The target was a sel1 repeat family protein from Campylobacter concisus.

Target sequence: MALANFIQEELGDEVQSFAINNTLCNKKYAPGCYNVGWMIERTGGDIGEMMEYYERSCKLGYVGGCARAAWLYEGNFNENRYEQVKKDAKKAKQMRKKACELGDKQSC

Starting nanobody, numbered straight along its chain: QVQLQESGGGLVQAGGSLRLSCAASRSGLRIYDANWYRQPPGMQRELVATITYRGNTNYADSVKGRFTISRDRARNTVYLQMNSLKPEDTGVYYCNADAFDSDTGFFDFYWGQGTQVTVSS

Computed backbone of the complex, before any changes:
């Protein structure tokens, strides 16, 4: 509820609500999972939960989820917020490999 | 299809400057977080600079003080100002961004095709 209100106030009407995207994610619609991860990231929510949603979107075949999770696991210039995502080169490579397989040539 | 377009690359003498631009290829795609990568000849791609939606920036040590990433929200464009260029800055520069697609209602992570920067001694 507080997360959904913050998103509405900061991002306006551009993005569907957290509840709608979470429902889409639970129905295995991968872009919904990505949107939830994005919302958690931008509102300062729980980092573990954020990563779970991005990785779920990747597992469901959403290239963006793979690429975003990889970027975060690579530890790219960790801002204070992202320092809680522990750098994990092995997971980053796994996510890049999956993104490559799904069509992101830049991850190959 | 390519959803991000880099421009501004070229040949420049050492000590010179270039400004790279990264823009969405269509109006329905709004850039949020963005990154610049570069790939030197025969080397692995490396992250050069980042800018968050809120405007926080970070840089690789090799470019700090010489490169500046910025954005123009009204033009939906991200820039990389590169000053005091060195031959080791030579490479293909790639824009990479998290963007919202108003036609689908979803975010995705996009790459540009790259723009060549060549710094001659």
């Amino acid at each position: 509820m507080a997360l959904a209100n913050f998103i509405q106030e900061e991002l306006g009407d551009e993005v569907q609500s957290f509840a709608i995207n979470n429902t889409l994610c639970n129905k295995k619609y991968a872009p919904g999972c990505y949107n939830v991860g994005w919302m958690i990231e931008r509102t300062g929510g729980d980092i573990g939960e954020m990563m779970e949603y991005y990785e779920r979107s990747c597992k469901l075949g959403y290239v963006g989820g793979c690429a975003r999770a990889a970027w975060l696991y690579e530890g790219n210039f960790n801002e204070n917020r992202y320092e809680q995502v522990k750098k994990d080169a092995k997971k980053a490579k796994q996510m890049r490999k999956k993104a490559c397989e799904l069509g992101d040539k830049q991850s190959c | 299809q390519v959803q991000l377009q880099e421009s501004g690359g070229g040949l420049v003498q050492a000590g010179g400057s270039l400004r790279l631009s990264c823009a969405a290829s269509r109006s329905g795609l709004r850039i949020y977080d963005a990154n610049w990568y570069r790939q030197p000849p025969g080397m692995q791609r490396e992250l050069v600079a980042t800018i968050t939606y809120r405007g926080n920036t970070n840089y690789a040590d090799s470019v700090k003080g010489r490169f500046t990433i910025s954005r123009d929200r009204a033009r939906n464009t991200v820039y990389l100002q590169m000053n005091s260029l060195k031959p080791e800055d030579t490479g293909v520069y790639y824009c990479n961004a998290d963007a919202f697609d108003s036609d689908t209602g979803f975010f995705d992570f996009y790459w540009g095709q790259g723009t060549q920067v060549t710094v001659s001694s």

Every structure and every verdict on binding here came from computation, and none was measured in an experiment.

## Design 1: position 50

A quick pass on T to S at position 50 predicted weaker binding than for the starting nanobody. In CDR2, the binder's T50 had rested against F77, in a loop of the target. With serine, the model could not place the binder reliably. Threonine's extra methyl group may have helped support that particular arrangement against the ring.

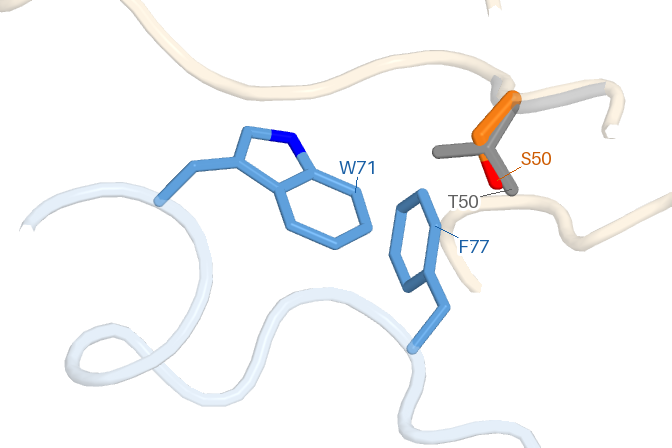
T to S at position 50, overlaid on the starting pose near target W71 and F77, with the old side chain gray, the new one orange and target residues blue. Dashes in these pictures mark polar contacts in a single prediction; the description keeps to bonds found in a majority of the models.

## Design 2: position 32

With Y to L at position 32, the binder was predicted to grip the target far worse. Its Y32, in CDR1, had leaned on the target's helical W38, and the leucine version yielded no trustworthy complex. Leucine is hydrophobic too, but it probably could not replace a broad, flat ring against tryptophan.

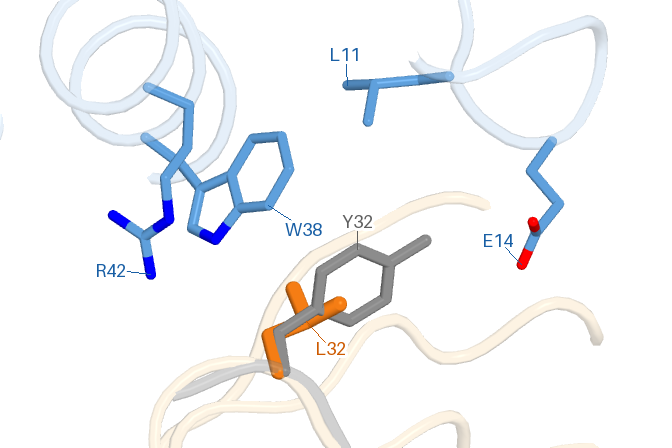
Y to L at position 32, overlaid on the starting pose near target L11, E14, W38 and R42.

## Design 3: position 55

According to the prediction, G to D at position 55 made the binder no better or worse at holding the target. Neither residue at this CDR2 position kept a steady contact, so the new charge apparently had nothing to attract or repel. Elsewhere, the binder's L47 picked up a contact with target W71.

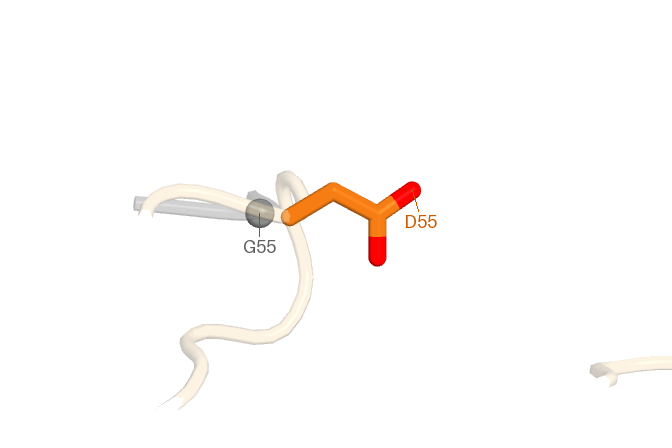
G to D at position 55, with no target residue near enough to draw.

## Design 4: position 56

At a first look, N to S at position 56 seemed neutral for predicted binding. This neighbouring CDR2 position also had no lasting partner, before or after. The binder's R54 gained a salt bridge to target E10, but to no overall benefit, and the starting sequence remained the best design so far.

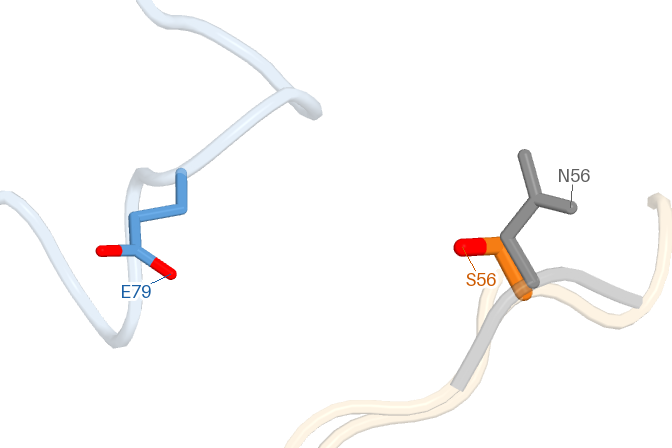
N to S at position 56, with target E79.

## Design 5: position 107

With F to Y at position 107, the modelled grip was much poorer. In CDR3, the binder's F107 had nestled against target V15, Y34 and W38, while its backbone hydrogen-bonded to target N35 and Y62. Tyrosine left the binding position uncertain. It adds only a hydroxyl, which suggested that this site had little room for a polar tip, or no partner for one.

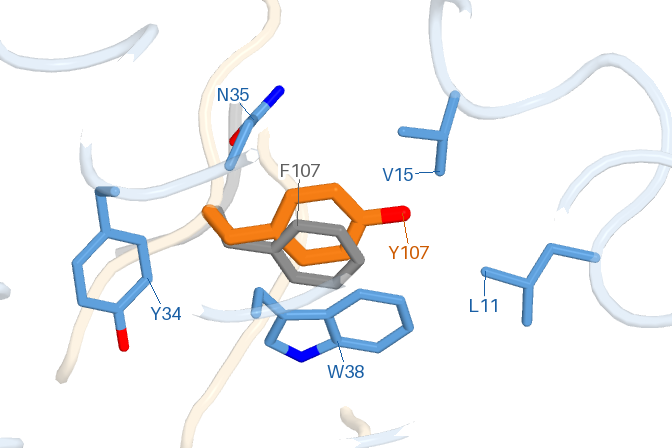
F to Y at position 107, overlaid on the starting pose among target V15, Y34, N35 and W38.

## Design 6: position 99

According to the prediction, A to I at position 99 made the binder far better at holding the target. Neither side chain at this CDR3 position touched the target steadily, and the changes appeared elsewhere. The binder's framework Y37 came to lie against target N76 and hydrogen-bond to its backbone. Binder D33 exchanged a like-charge encounter with target E41 for one with E79 and lost its salt bridge to R68, while binder R45 lost its bond to the backbone of target Q106.

These mixed changes did not clearly explain the gain. The bulkier, branched isoleucine may have steadied CDR3 from within. This became the best design so far, and every later design carried I99.

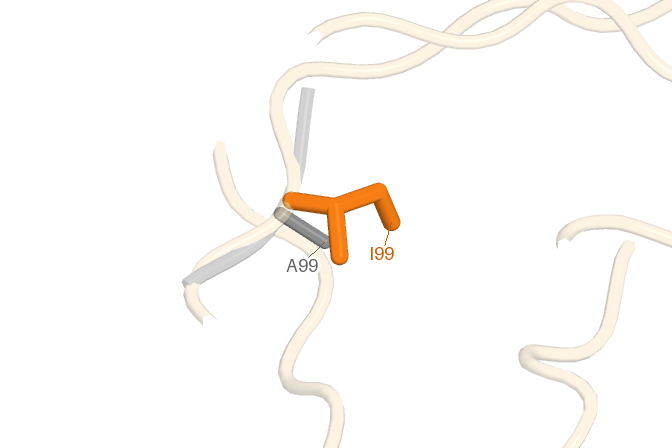
A to I at position 99, with no target residue close enough to show.

## Design 7: position 102

A quick check of S to L at position 102 predicted binding about equal to that of the I99 design. Serine in this part of CDR3 had no steady partner, whereas leucine reached target E14. A greasy side chain probably gained little against an acidic one, and the binder's F106 also lost its contact with target N35. The substitution was set aside.

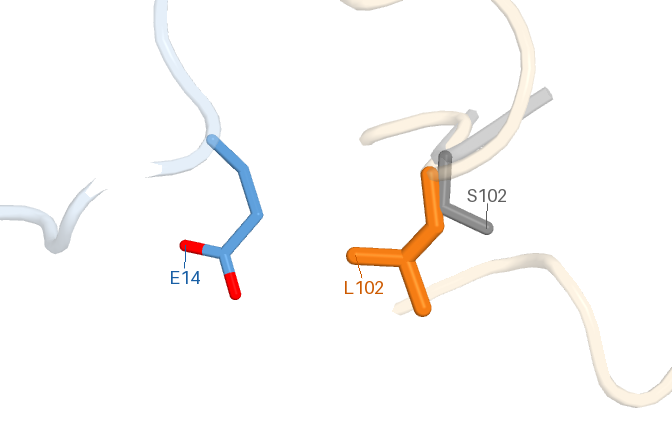
S to L at position 102, beside target E14.

## Design 8: position 50

With T to N at position 50, the predicted grip stayed about the same. In the best design so far, the binder's T50 only grazed E79 in a target loop. Asparagine's amide formed a hydrogen bond to that glutamate. Such a bond may do little more than replace bonds to water, and threonine was retained.

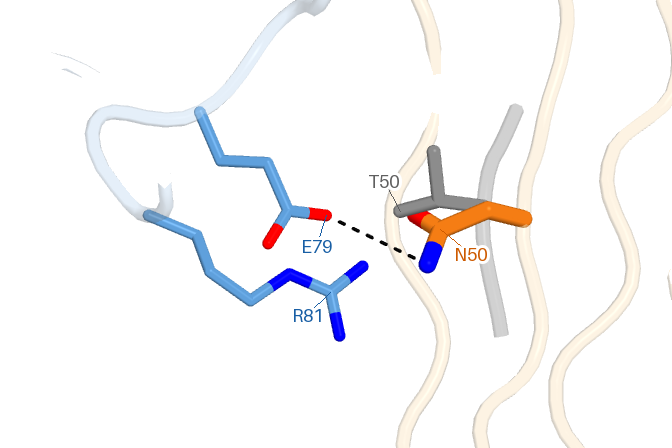
T to N at position 50, near target E79 and R81.

## Design 9: position 56

In the prediction, N to S at position 56, now alongside I99, left the binder's hold essentially unchanged. Once again, neither residue engaged the target steadily. A like-charge approach between binder D98 and target E41 disappeared, but that brought no evident advantage.

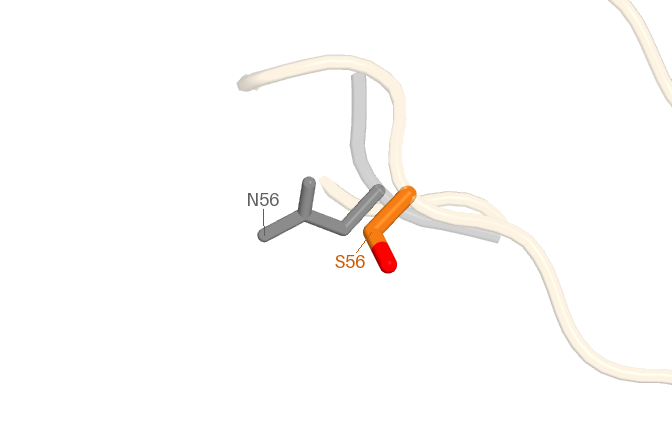
N to S at position 56, with no target residue within drawing range.

## Design 10: position 100

On a quick pass, F to Y at position 100 looked neutral for modelled binding. The binder's F100, in CDR3, had lain against target E14, and tyrosine merely brushed it. That contact seemed dispensable. The same added hydroxyl had been predicted to be very costly at position 107, a reminder that a substitution's effect depends on its surroundings.

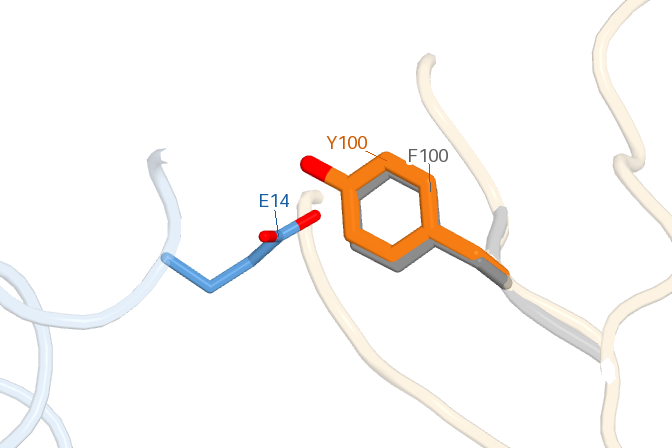
F to Y at position 100, next to target E14.

## Design 11: position 109

With F to D at position 109, the binder was expected to grip the target far less well. Its F109, in CDR3, had covered A67, R68 and W71 on a target helix. Aspartate gave no dependable model of the complex. Although an acid might look like a partner for R68, this patch apparently needed a large nonpolar surface, which a short, charged side chain could not supply.

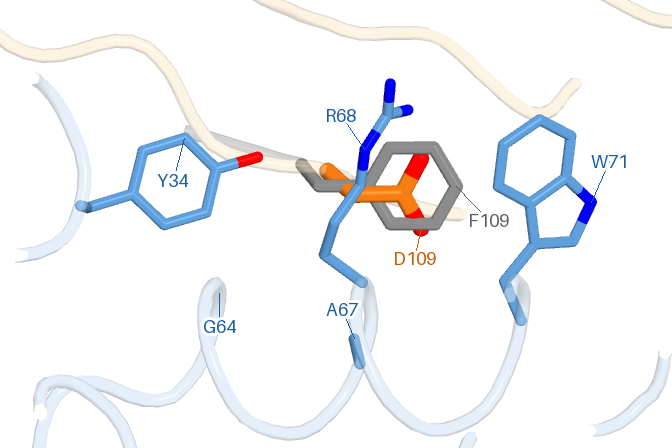
F to D at position 109, overlaid on the earlier pose near target A67, R68 and W71.

## Design 12: position 107

According to the prediction, F to R at position 107 left the binder much worse at holding the target. The phenylalanine had sat against target Y34 and W38, with backbone bonds to N35 and Y62. With arginine, no convincing placement emerged. Arginine can stack on aromatic rings, but taken with the tyrosine result, this suggested a site suited to a compact, wholly nonpolar ring.

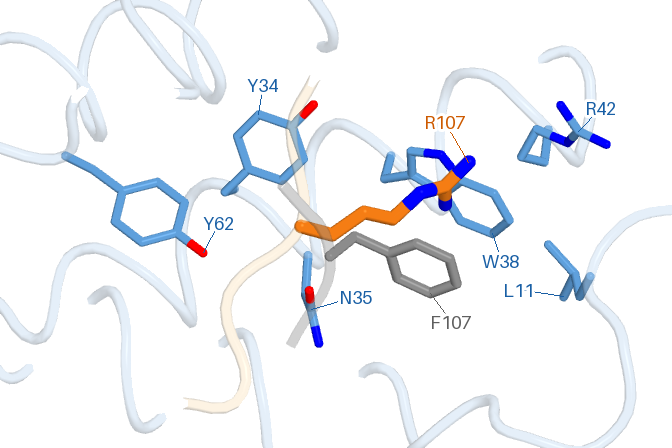
F to R at position 107, overlaid on the earlier pose among target Y34, W38, R42 and Y62.

## Design 13: position 50

A fresh look at T to S at position 50, this time with I99, predicted no real change in binding. Threonine and serine both just skimmed target E79. In the starting design, where the binder's T50 had rested on target F77, this substitution had hurt the prediction. With that contact gone, the methyl group presumably had little left to contribute.

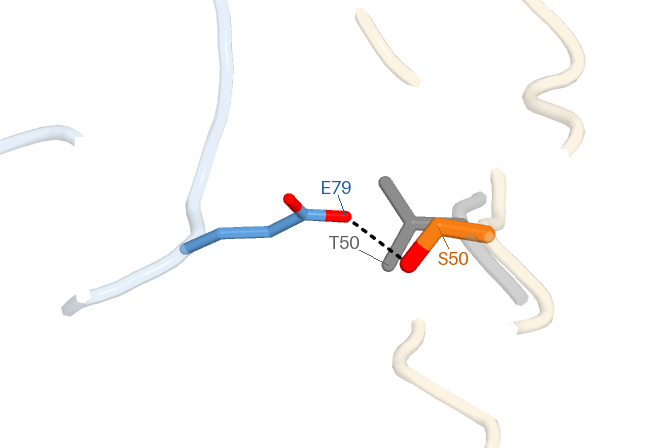
T to S at position 50, close to target E79.

## Design 14: position 105

With G to R at position 105, the computed grip was about as good as before. The binder's G105, in CDR3, had hydrogen-bonded through its backbone to target N35. Arginine preserved that bond and added a contact with target Q16, while binder F100 reached target V15. There was evidently room for a long, flexible side chain, but glycine stayed in the best design so far.

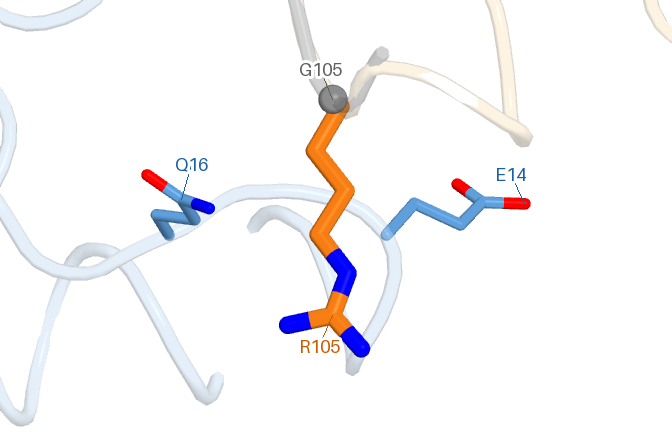
G to R at position 105, near target E14 and Q16.

## Design 15: position 105

According to the prediction, G to T at position 105 weakened the binder's hold. The backbone bond to target N35 survived, so the contacts offered no clear explanation. Since arginine had been tolerated, size alone was an unlikely cause. Threonine branches right next to the backbone and may have strained the loop.

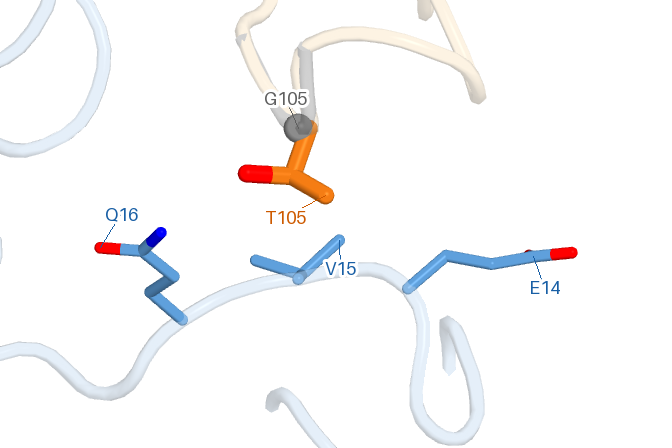
G to T at position 105, near target E14, V15 and Q16.

## Design 16: position 106

A quick pass on F to I at position 106 pointed to a large loss in predicted binding. The binder's F106, in CDR3, had fitted among the target's helical L24, P31 and N35 and its loop residue Y29. With isoleucine, the model could not settle on a complex. A smaller, branched side chain probably could not span those surfaces as the ring had.

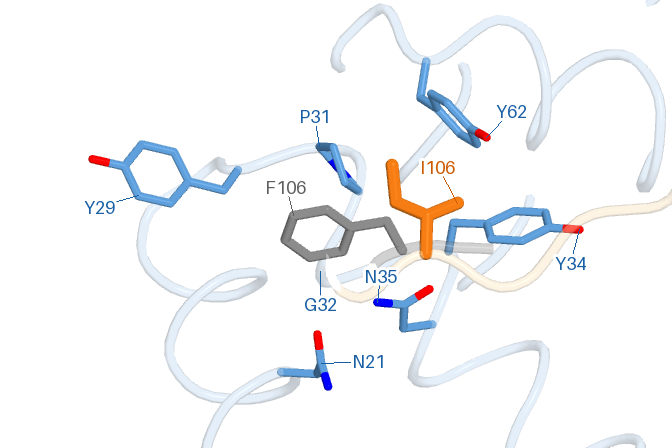
F to I at position 106, overlaid on the earlier pose among target Y29, P31, G32 and N35.

## Design 17: position 32

With Y to N at position 32, the predicted grip fell sharply. In the best design so far, the binder's Y32 lay against target W38 and hydrogen-bonded to target E14. Asparagine lost that bond and hardly reached the tryptophan, and the binder shifted. Its D33 traded a salt bridge with target R42 for one with R68, and its Y37 lost the bond to the backbone of target N76. Together with the leucine result, this implied that tyrosine's ring and reach helped position the binder.

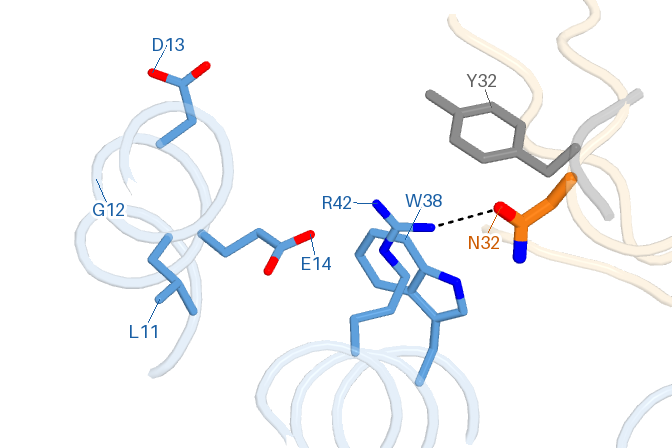
Y to N at position 32, near target E14, W38 and R42.

## Design 18: position 106

According to the prediction, F to W at position 106 made the binder far worse at holding the target. Tryptophan kept phenylalanine's contacts with target L24, P31 and N35 but lost the one with Y29. That alone hardly explained so large a drop. With both a smaller and a larger side chain faring badly, the site appeared to select for shape as well as hydrophobicity.

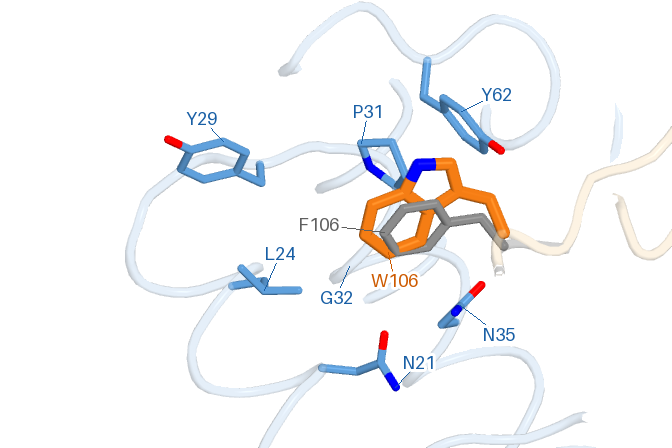
F to W at position 106, among target L24, Y29, P31 and N35.

## Design 19: position 108

On a quick pass, D to T at position 108 improved predicted binding. In CDR3, the binder's D108 had rested against target Y62 and hydrogen-bonded to it and to the backbone of target G64. Threonine gave up those bonds but stayed against Y62, and its own backbone bonded to target Y34. Binder F106 regained a contact with target G32, while binder R30 lost its salt bridge to target E14.

Removing a charge from between F107 and F109 may have lowered the cost of shedding water and let the loop seat better. The substitution was kept.

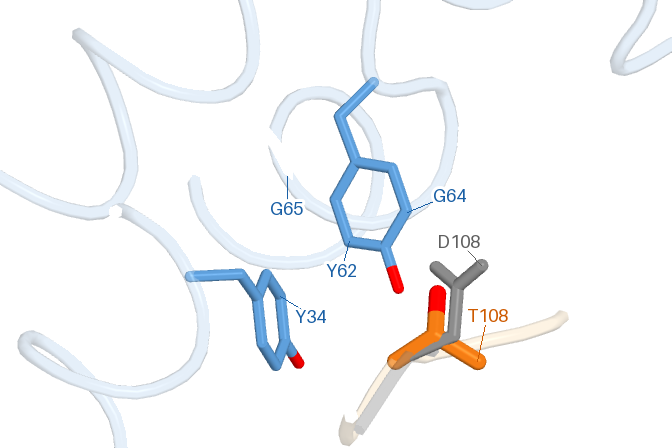
D to T at position 108, near target Y34, Y62, G64 and G65.

## The overall best design

The best design combined A to I at position 99 with D to T at position 108. It was predicted to bind far better than the starting nanobody, with a confidently modelled interface.

Final sequence: QVQLQESGGGLVQAGGSLRLSCAASRSGLRIYDANWYRQPPGMQRELVATITYRGNTNYADSVKGRFTISRDRARNTVYLQMNSLKPEDTGVYYCNADIFDSDTGFFTFYWGQGTQVTVSS

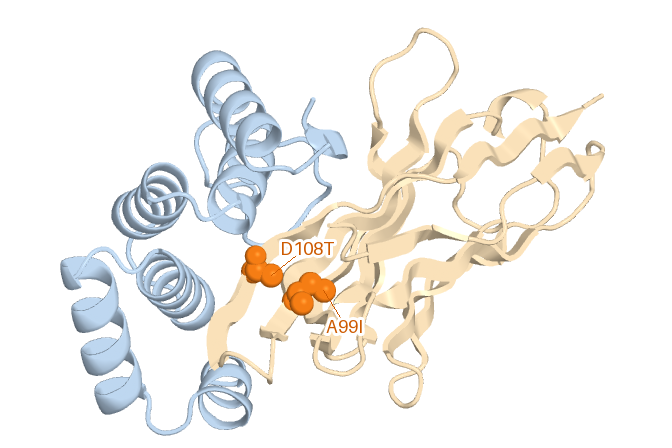
The whole final complex, with the target pale blue, the binder pale orange and the side chains that differ from the start as orange spheres.

## What this target wanted

Above all, the predictions favored phenylalanines in the binder's CDR3: F106 against target L24, Y29, P31, G32 and N35, F107 against Y34 and W38, and F109 against A67, R68 and W71. Backbone hydrogen bonds from binder positions 105, 107 and 108 tied this stretch to target N35, Y62 and Y34. The models preferred isoleucine to alanine at 99 and neutral threonine to aspartate at 108. They also favored tyrosine at 32, although it was not among the final design's listed contacts.

Around this core, binder D33 and D98 paired with target arginines, and framework residues Y37, L47 and W111 met target W71, the N76 to N78 loop and Q106. These binder positions were never varied, so their individual worth remained untested.

Positions 55, 56, 100 and 102 tolerated the substitutions tried, as did 50 once I99 was present, but extra contacts at such sites brought no predicted gain. The predictions argued against resizing the ring at 106, adding polarity or charge at 107, placing an acid at 109, shrinking the side chain at 32 and putting branched threonine at 105.